Interviewer: The starting design is a 64-residue minibinder against an archaeal ArnR1-like winged helix-turn-helix domain-containing protein.

Target: MNPWSSDTALKRRDKLYIMAEILDIAKDGTLKTQIMYKANLSFTQLNDYLEFMLKIKLLEKIVENDKEKYKATEKGLSFLQRYREMTQLLKGEENGSYKNNVKVPPPHLLKKN

Starting design: NPEEEAEAAREAELNGLLDLMDDVMYSAITALRSGSREERRFVWENVGDIFHAIWARLEAVAAQ

Structure prediction before any mutation:
Amino acid sequence: MNPWSSDTALKRRDKLYIMAEILDIAKDGTLKTQIMYKANLSFTQLNDYLEFMLKIKLLEKIVENDKEKYKATEKGLSFLQRYREMTQLLKGEENGSYKNNVKVPPPHLLKKN
Amino acid sequence: NPEEEAEAAREAELNGLLDLMDDVMYSAITALRSGSREERRFVWENVGDIFHAIWARLEAVAAQ
């Protein structure tokens, strides 16, 4: 990933990062309030992410012990796995000589810019 | 009816965009694991922008 390519890239990566966090938290079915706490999201942010992720079918609602929970779908788990694998490999490239040849780097420390 | 057709088309576009994003990730992973130095550099430099474009369209379609 090249987080230096534009300022809006940082916000886009934050959204993908947050979605991956939600999917990871919700692997086995998780209460909304637990997702909010573990992902450090406001109520409004969480509702926006959950609504979007339900619509694109990365998450589904389930009922467990009479409580509504959110659970990553098979599609969501596949997305999470590929995203994490890709970001690990990109992190390796960032630490290699390629980063030194690129003008300006990502954030994360990445930040960098 | 037209409303149902529009919603079905929107859902199909969302699924297609997710499939595209998955394909991009798969291609990136393949290049990073097995590609030439130039292929790995290309992915490192550009994949963020490619995801940005796809994600922006996903959000636009989802908001319709």

How does it sit?

Designer: Its two helices cover a hydrophobic surface that includes target L16, F52, F79, M86 and L90, with salt bridges around the rim. All structures and outcomes here are computed predictions, not measurements.

Interviewer: What does W55L do in the binder's second helix?

Designer: It ranks far higher and becomes the current lead. Leucine keeps tryptophan's contacts with target L16, M19 and F52 and adds K15, while binder H52 gains a hydrogen bond to target D14. The smaller side chain may let the helix settle closer.

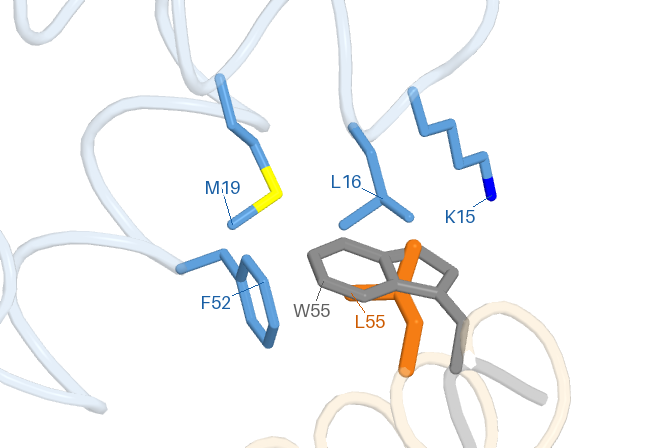
W55L is shown with the old side chain gray, the new one orange, and target K15, L16, M19 and F52 blue. Dashes in these pictures mark polar contacts in a single prediction; the text counts only contacts that most of the models share.

Interviewer: And W44R, in the same helix?

Designer: The ranking hardly moves, so tryptophan stays. It lies against target L90, E93, E94 and Y98 and hydrogen-bonds to the L90 backbone. In a shifted pose, arginine offers a salt bridge to E93 instead, which may compensate.

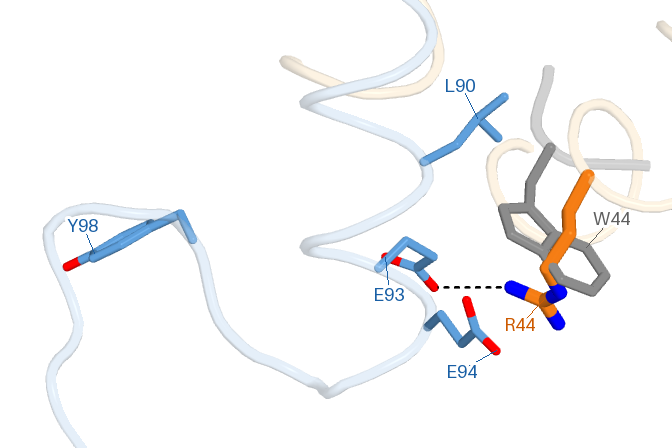
W44R is shown with target L90, E93, E94 and Y98.

Interviewer: What about R10K in the first helix?

Designer: The predicted effect is neutral, and it is not kept. Either side chain puts a positive charge near target K55.

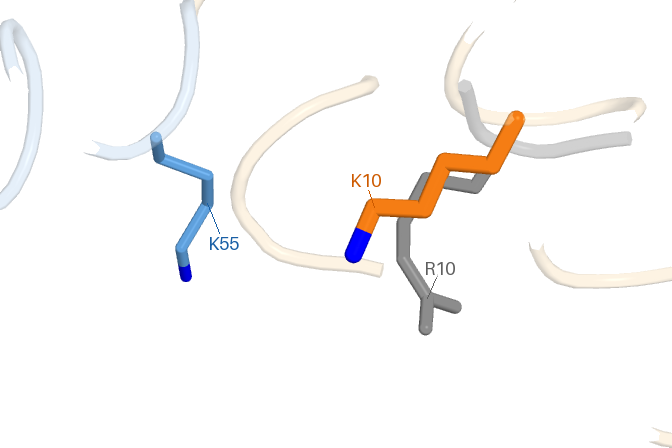
R10K appears beside target K55.

Interviewer: How does E11R+R37M fare?

Designer: It ranks level with the current lead, which stands. Binder position 11 loses its salt bridge to target K57, and position 37 trades contact with target N101 for a graze of N100. A backbone hydrogen bond gained between binder A62 and target K55 may offset that.

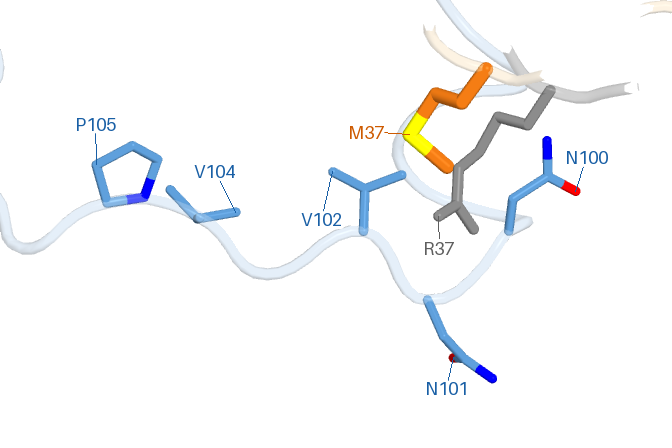
R37M is shown near target N100, N101 and V102.

Interviewer: And D22L+Y26R, midway along the first helix?

Designer: The pair is computed to be favorable and joins the current lead. Aspartate formed a salt bridge with target R82; leucine nestles against target K75, S78 and F79, with a backbone hydrogen bond to R82. Binder D19 also gains a salt bridge to K75. At position 26, tyrosine's packing against R82 gives way to a nearby like charge. The added nonpolar contact plausibly outweighs that repulsion, though neither change is tested alone.

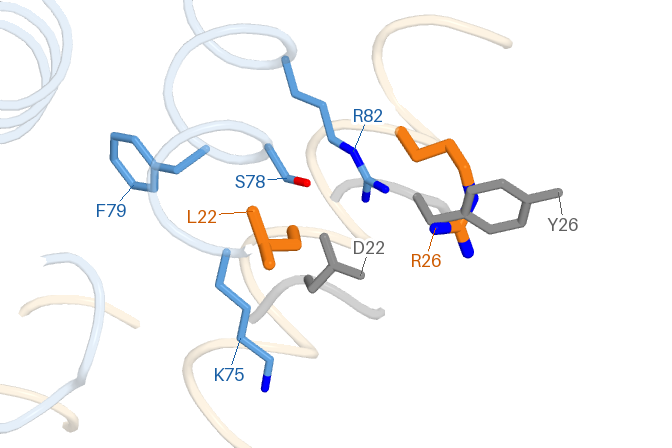
D22L+Y26R is shown with target K75, S78, F79 and R82.

Interviewer: What comes of D49V+I50S?

Designer: There is little difference by the score, so neither is kept. Binder D49 only brushes target M1, and valine makes no lasting contact. Nor does either residue at position 50.

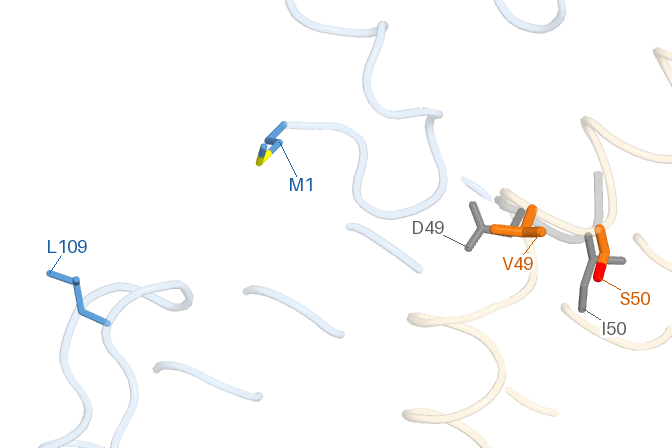
D49V+I50S appears with target M1 and L109.

Interviewer: How about M25Q+L58Q, one change in each helix?

Designer: It ranks about the same, and the current lead holds. The pose shifts, and binder Q25 retains methionine's contacts with target F79, R82 and M86, losing Y83 but hydrogen-bonding to the F79 backbone. Binder Q58, like leucine, meets target F52 and I56. Glutamine's methylene groups may supply enough packing.

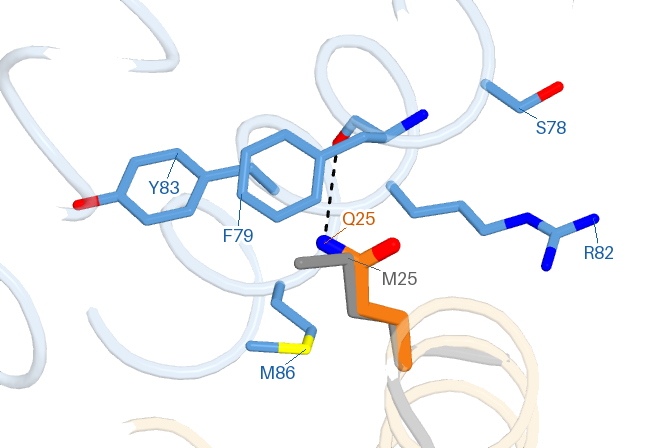
M25Q is shown near target F79, R82, Y83 and M86, with the old binder laid onto the new pose.

Interviewer: And E38L+H52S?

Designer: It is expected neither to help nor to hurt, and is set aside. As the pose shifts, position 38 leaves target V104, and position 52 loses target P3 and the hydrogen bond to D14. Those contacts seem dispensable.

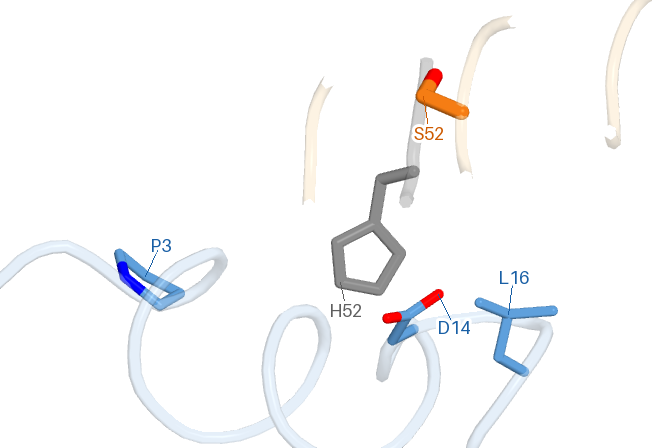
H52S is shown with target P3, D14 and L16.

Interviewer: What does S27G+R37E do?

Designer: The ranking is essentially unchanged, so the current lead remains. Serine rests against target H108 with a backbone hydrogen bond, whereas glycine only skims H108 and L109. Binder position 37 has no stable partner either way.

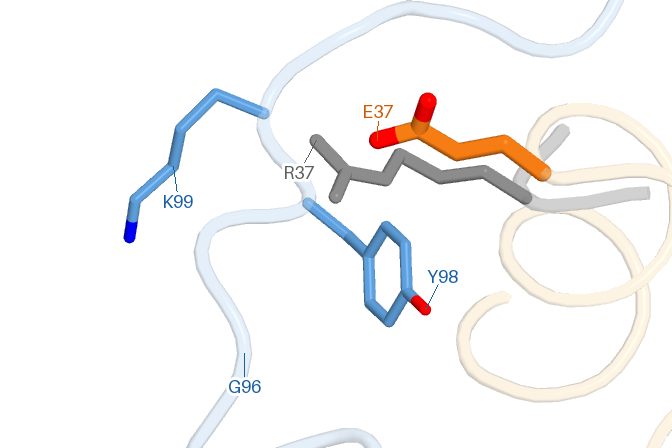
R37E appears with target G96, Y98 and K99.

Interviewer: And L14K+N15I?

Designer: Its predicted effect is negligible, and it is not adopted. In a shifted pose, lysine replaces leucine's packing against target K55 with a hydrogen bond to that residue's backbone, perhaps an even trade. Binder position 15 stays at the fringe, near target K75.

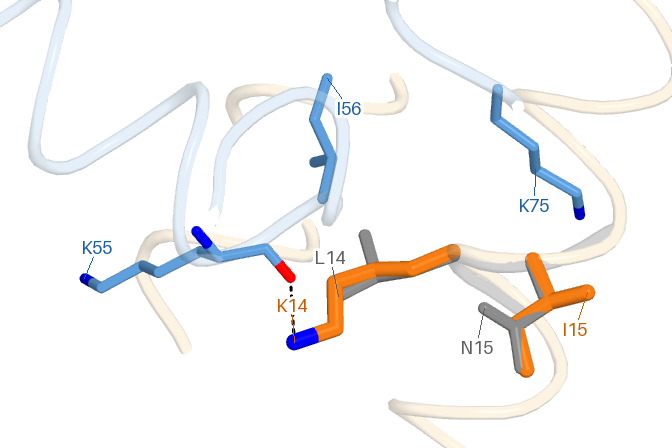
L14K+N15I is shown with target K55, I56 and K75, the old binder overlaid on the new pose.

Interviewer: What about L58F+E59R, near the binder's C-terminus?

Designer: That design ranks far lower and is dropped. Phenylalanine touches target F52 and I56 as leucine did. Glutamate 59, however, paired with target K15 and touched F52, while arginine puts a like charge beside K15. Repulsion is a plausible cause, but the added bulk at 58 could contribute.

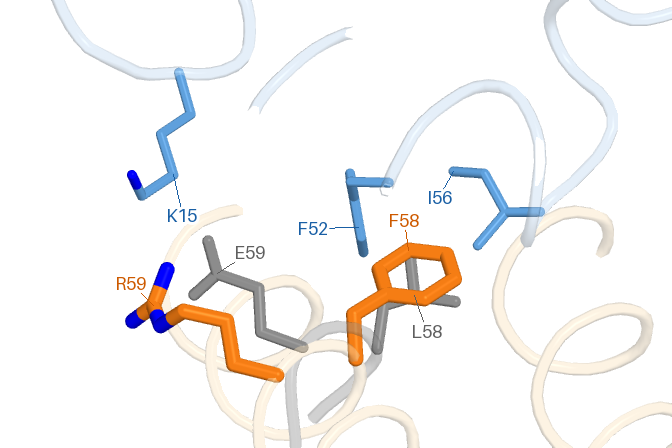
L58F+E59R is shown with target K15, F52 and I56.

Interviewer: How does F42A+D49N compare?

Designer: It roughly ties with the current lead, which stays. Alanine gives up the ring's contacts with target V104, P105 and P106, and asparagine loses a faint touch on target M1. The pose shifts and binder W44 reaches P106, possibly making up some of the loss.

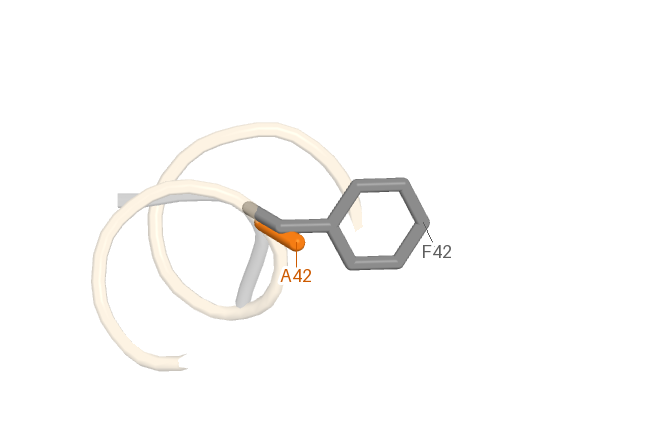
F42A is shown with the old binder laid onto the new pose and no target residue close enough to draw.

Interviewer: And I29T+L32Y, late in the first helix?

Designer: The predicted effect is negative, so both are discarded. Isoleucine covered target R82, E85 and M86; in a shifted pose, threonine meets E85 and L89. Tyrosine keeps leucine's neighbors, target L89, L90 and E93. Both changes add a hydroxyl, which may suit this largely nonpolar patch poorly.

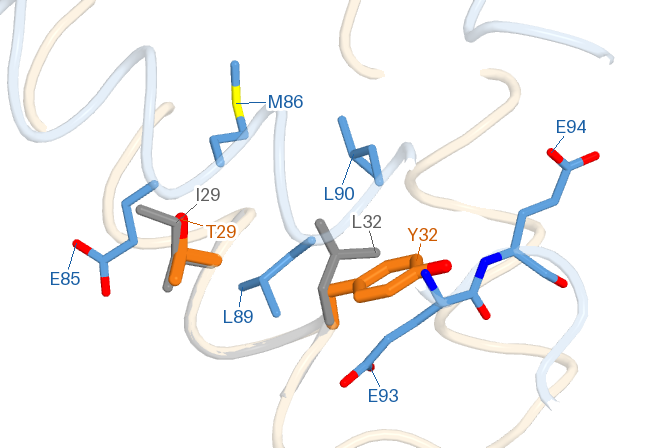
I29T+L32Y appears near target E85, M86, L89, L90 and E93, the old binder overlaid on the new pose.

Interviewer: What does N15D+F51L do?

Designer: It is superior by the score and becomes the current lead. Asparagine only grazed target K57 and K75, whereas aspartate forms a salt bridge with K57. Leucine preserves phenylalanine's contacts with target L16 and M86, which binder H52 and V47, respectively, now also reach. Charge pairing, a closer fit or both could be responsible.

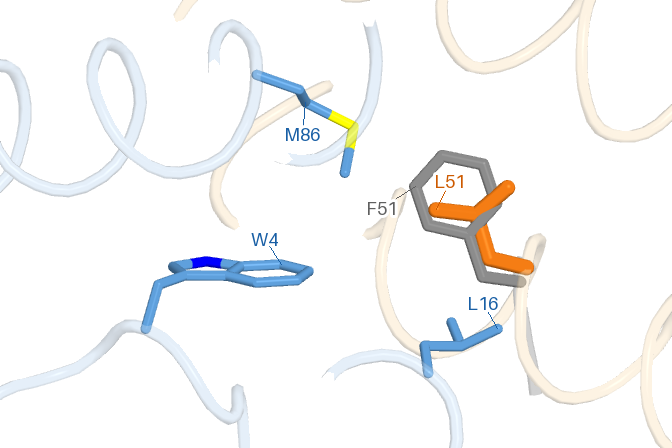
F51L is shown with target W4, L16 and M86.

Interviewer: And L18R+L32F?

Designer: This pair is expected to hurt greatly and is rejected. Arginine keeps leucine's contacts with target L58 and K75 and hydrogen-bonds to the target I56 backbone, but brings positive charge close to K75. Phenylalanine retains target L89 and L90 but loses E93. The pose shifts, and binder L22 parts from K75. Repulsion or ring bulk may be to blame.

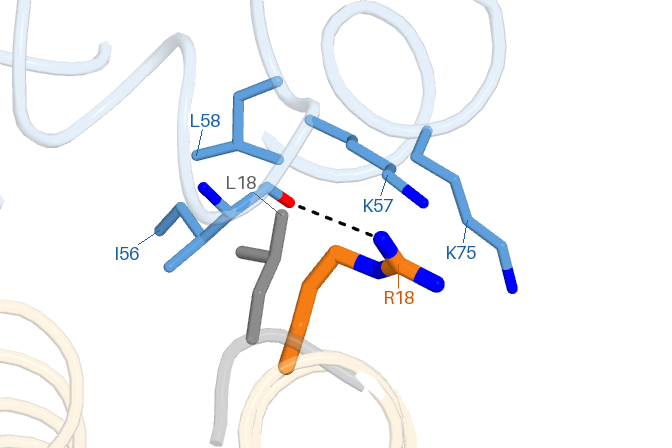
L18R appears with target I56, K57, L58 and K75.

Interviewer: What about D15E?

Designer: It is computed to be neutral, so aspartate stays. The longer side chain pairs with target K75 instead of K57, suggesting that either lysine serves.

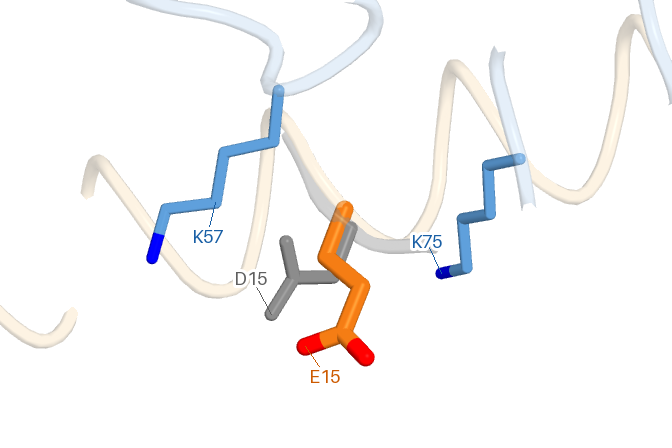
D15E is shown with target K57 and K75.

Interviewer: And E59W?

Designer: It ranks alongside the current lead without replacing it. Tryptophan loses the salt bridge to target K15, keeps target F52 and adds Y49, so aromatic packing may substitute for the charge pair.

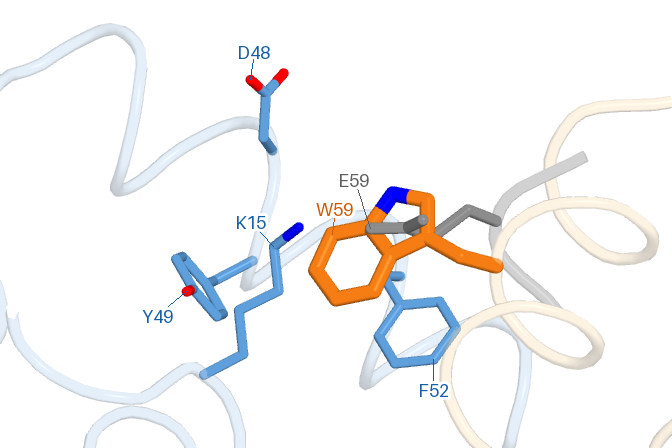
E59W is shown with target K15, D48, Y49 and F52.

Interviewer: Which design ranks highest overall?

Designer: The one carrying N15D+D22L+Y26R+F51L+W55L. It ranks far higher than the start, and its interface is predicted with confidence.

Its sequence: NPEEEAEAAREAELDGLLDLMLDVMRSAITALRSGSREERRFVWENVGDILHAILARLEAVAAQ

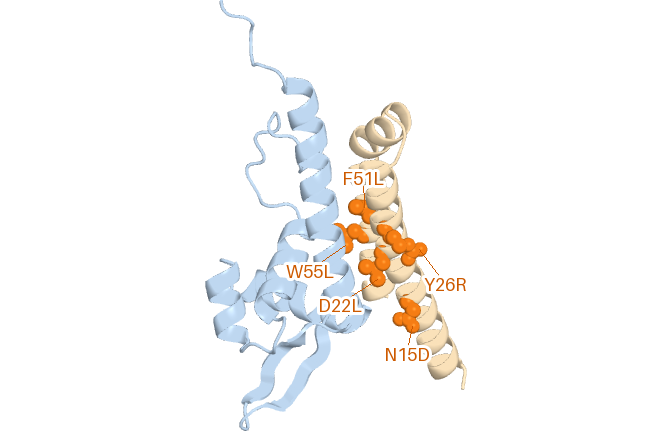
The whole final complex shows the target in pale blue, the binder in pale orange, and side chains that differ from the start as orange spheres.

Interviewer: So what does this target want from a binder?

Designer: The predictions favor a mostly aliphatic face. On the first helix, binder L18, L22, M25, I29 and L32 follow the target helix from K75 to E93. On the second, binder L51, L55 and L58 cover target L16, M19, F52 and I56. Leucine over tryptophan at 55 is the only gain traced to a single change. Glutamine is tolerated at 25 and 58, as is arginine at 44.

At the rim, they favor acidic residues at binder 15 and 19, facing target K57 and K75, and either glutamate or tryptophan at 59. They disfavor designs with arginine at 18 or 59 beside target lysines, aromatic rings at 32 or 58, or threonine at 29, though each of those warnings comes from paired changes.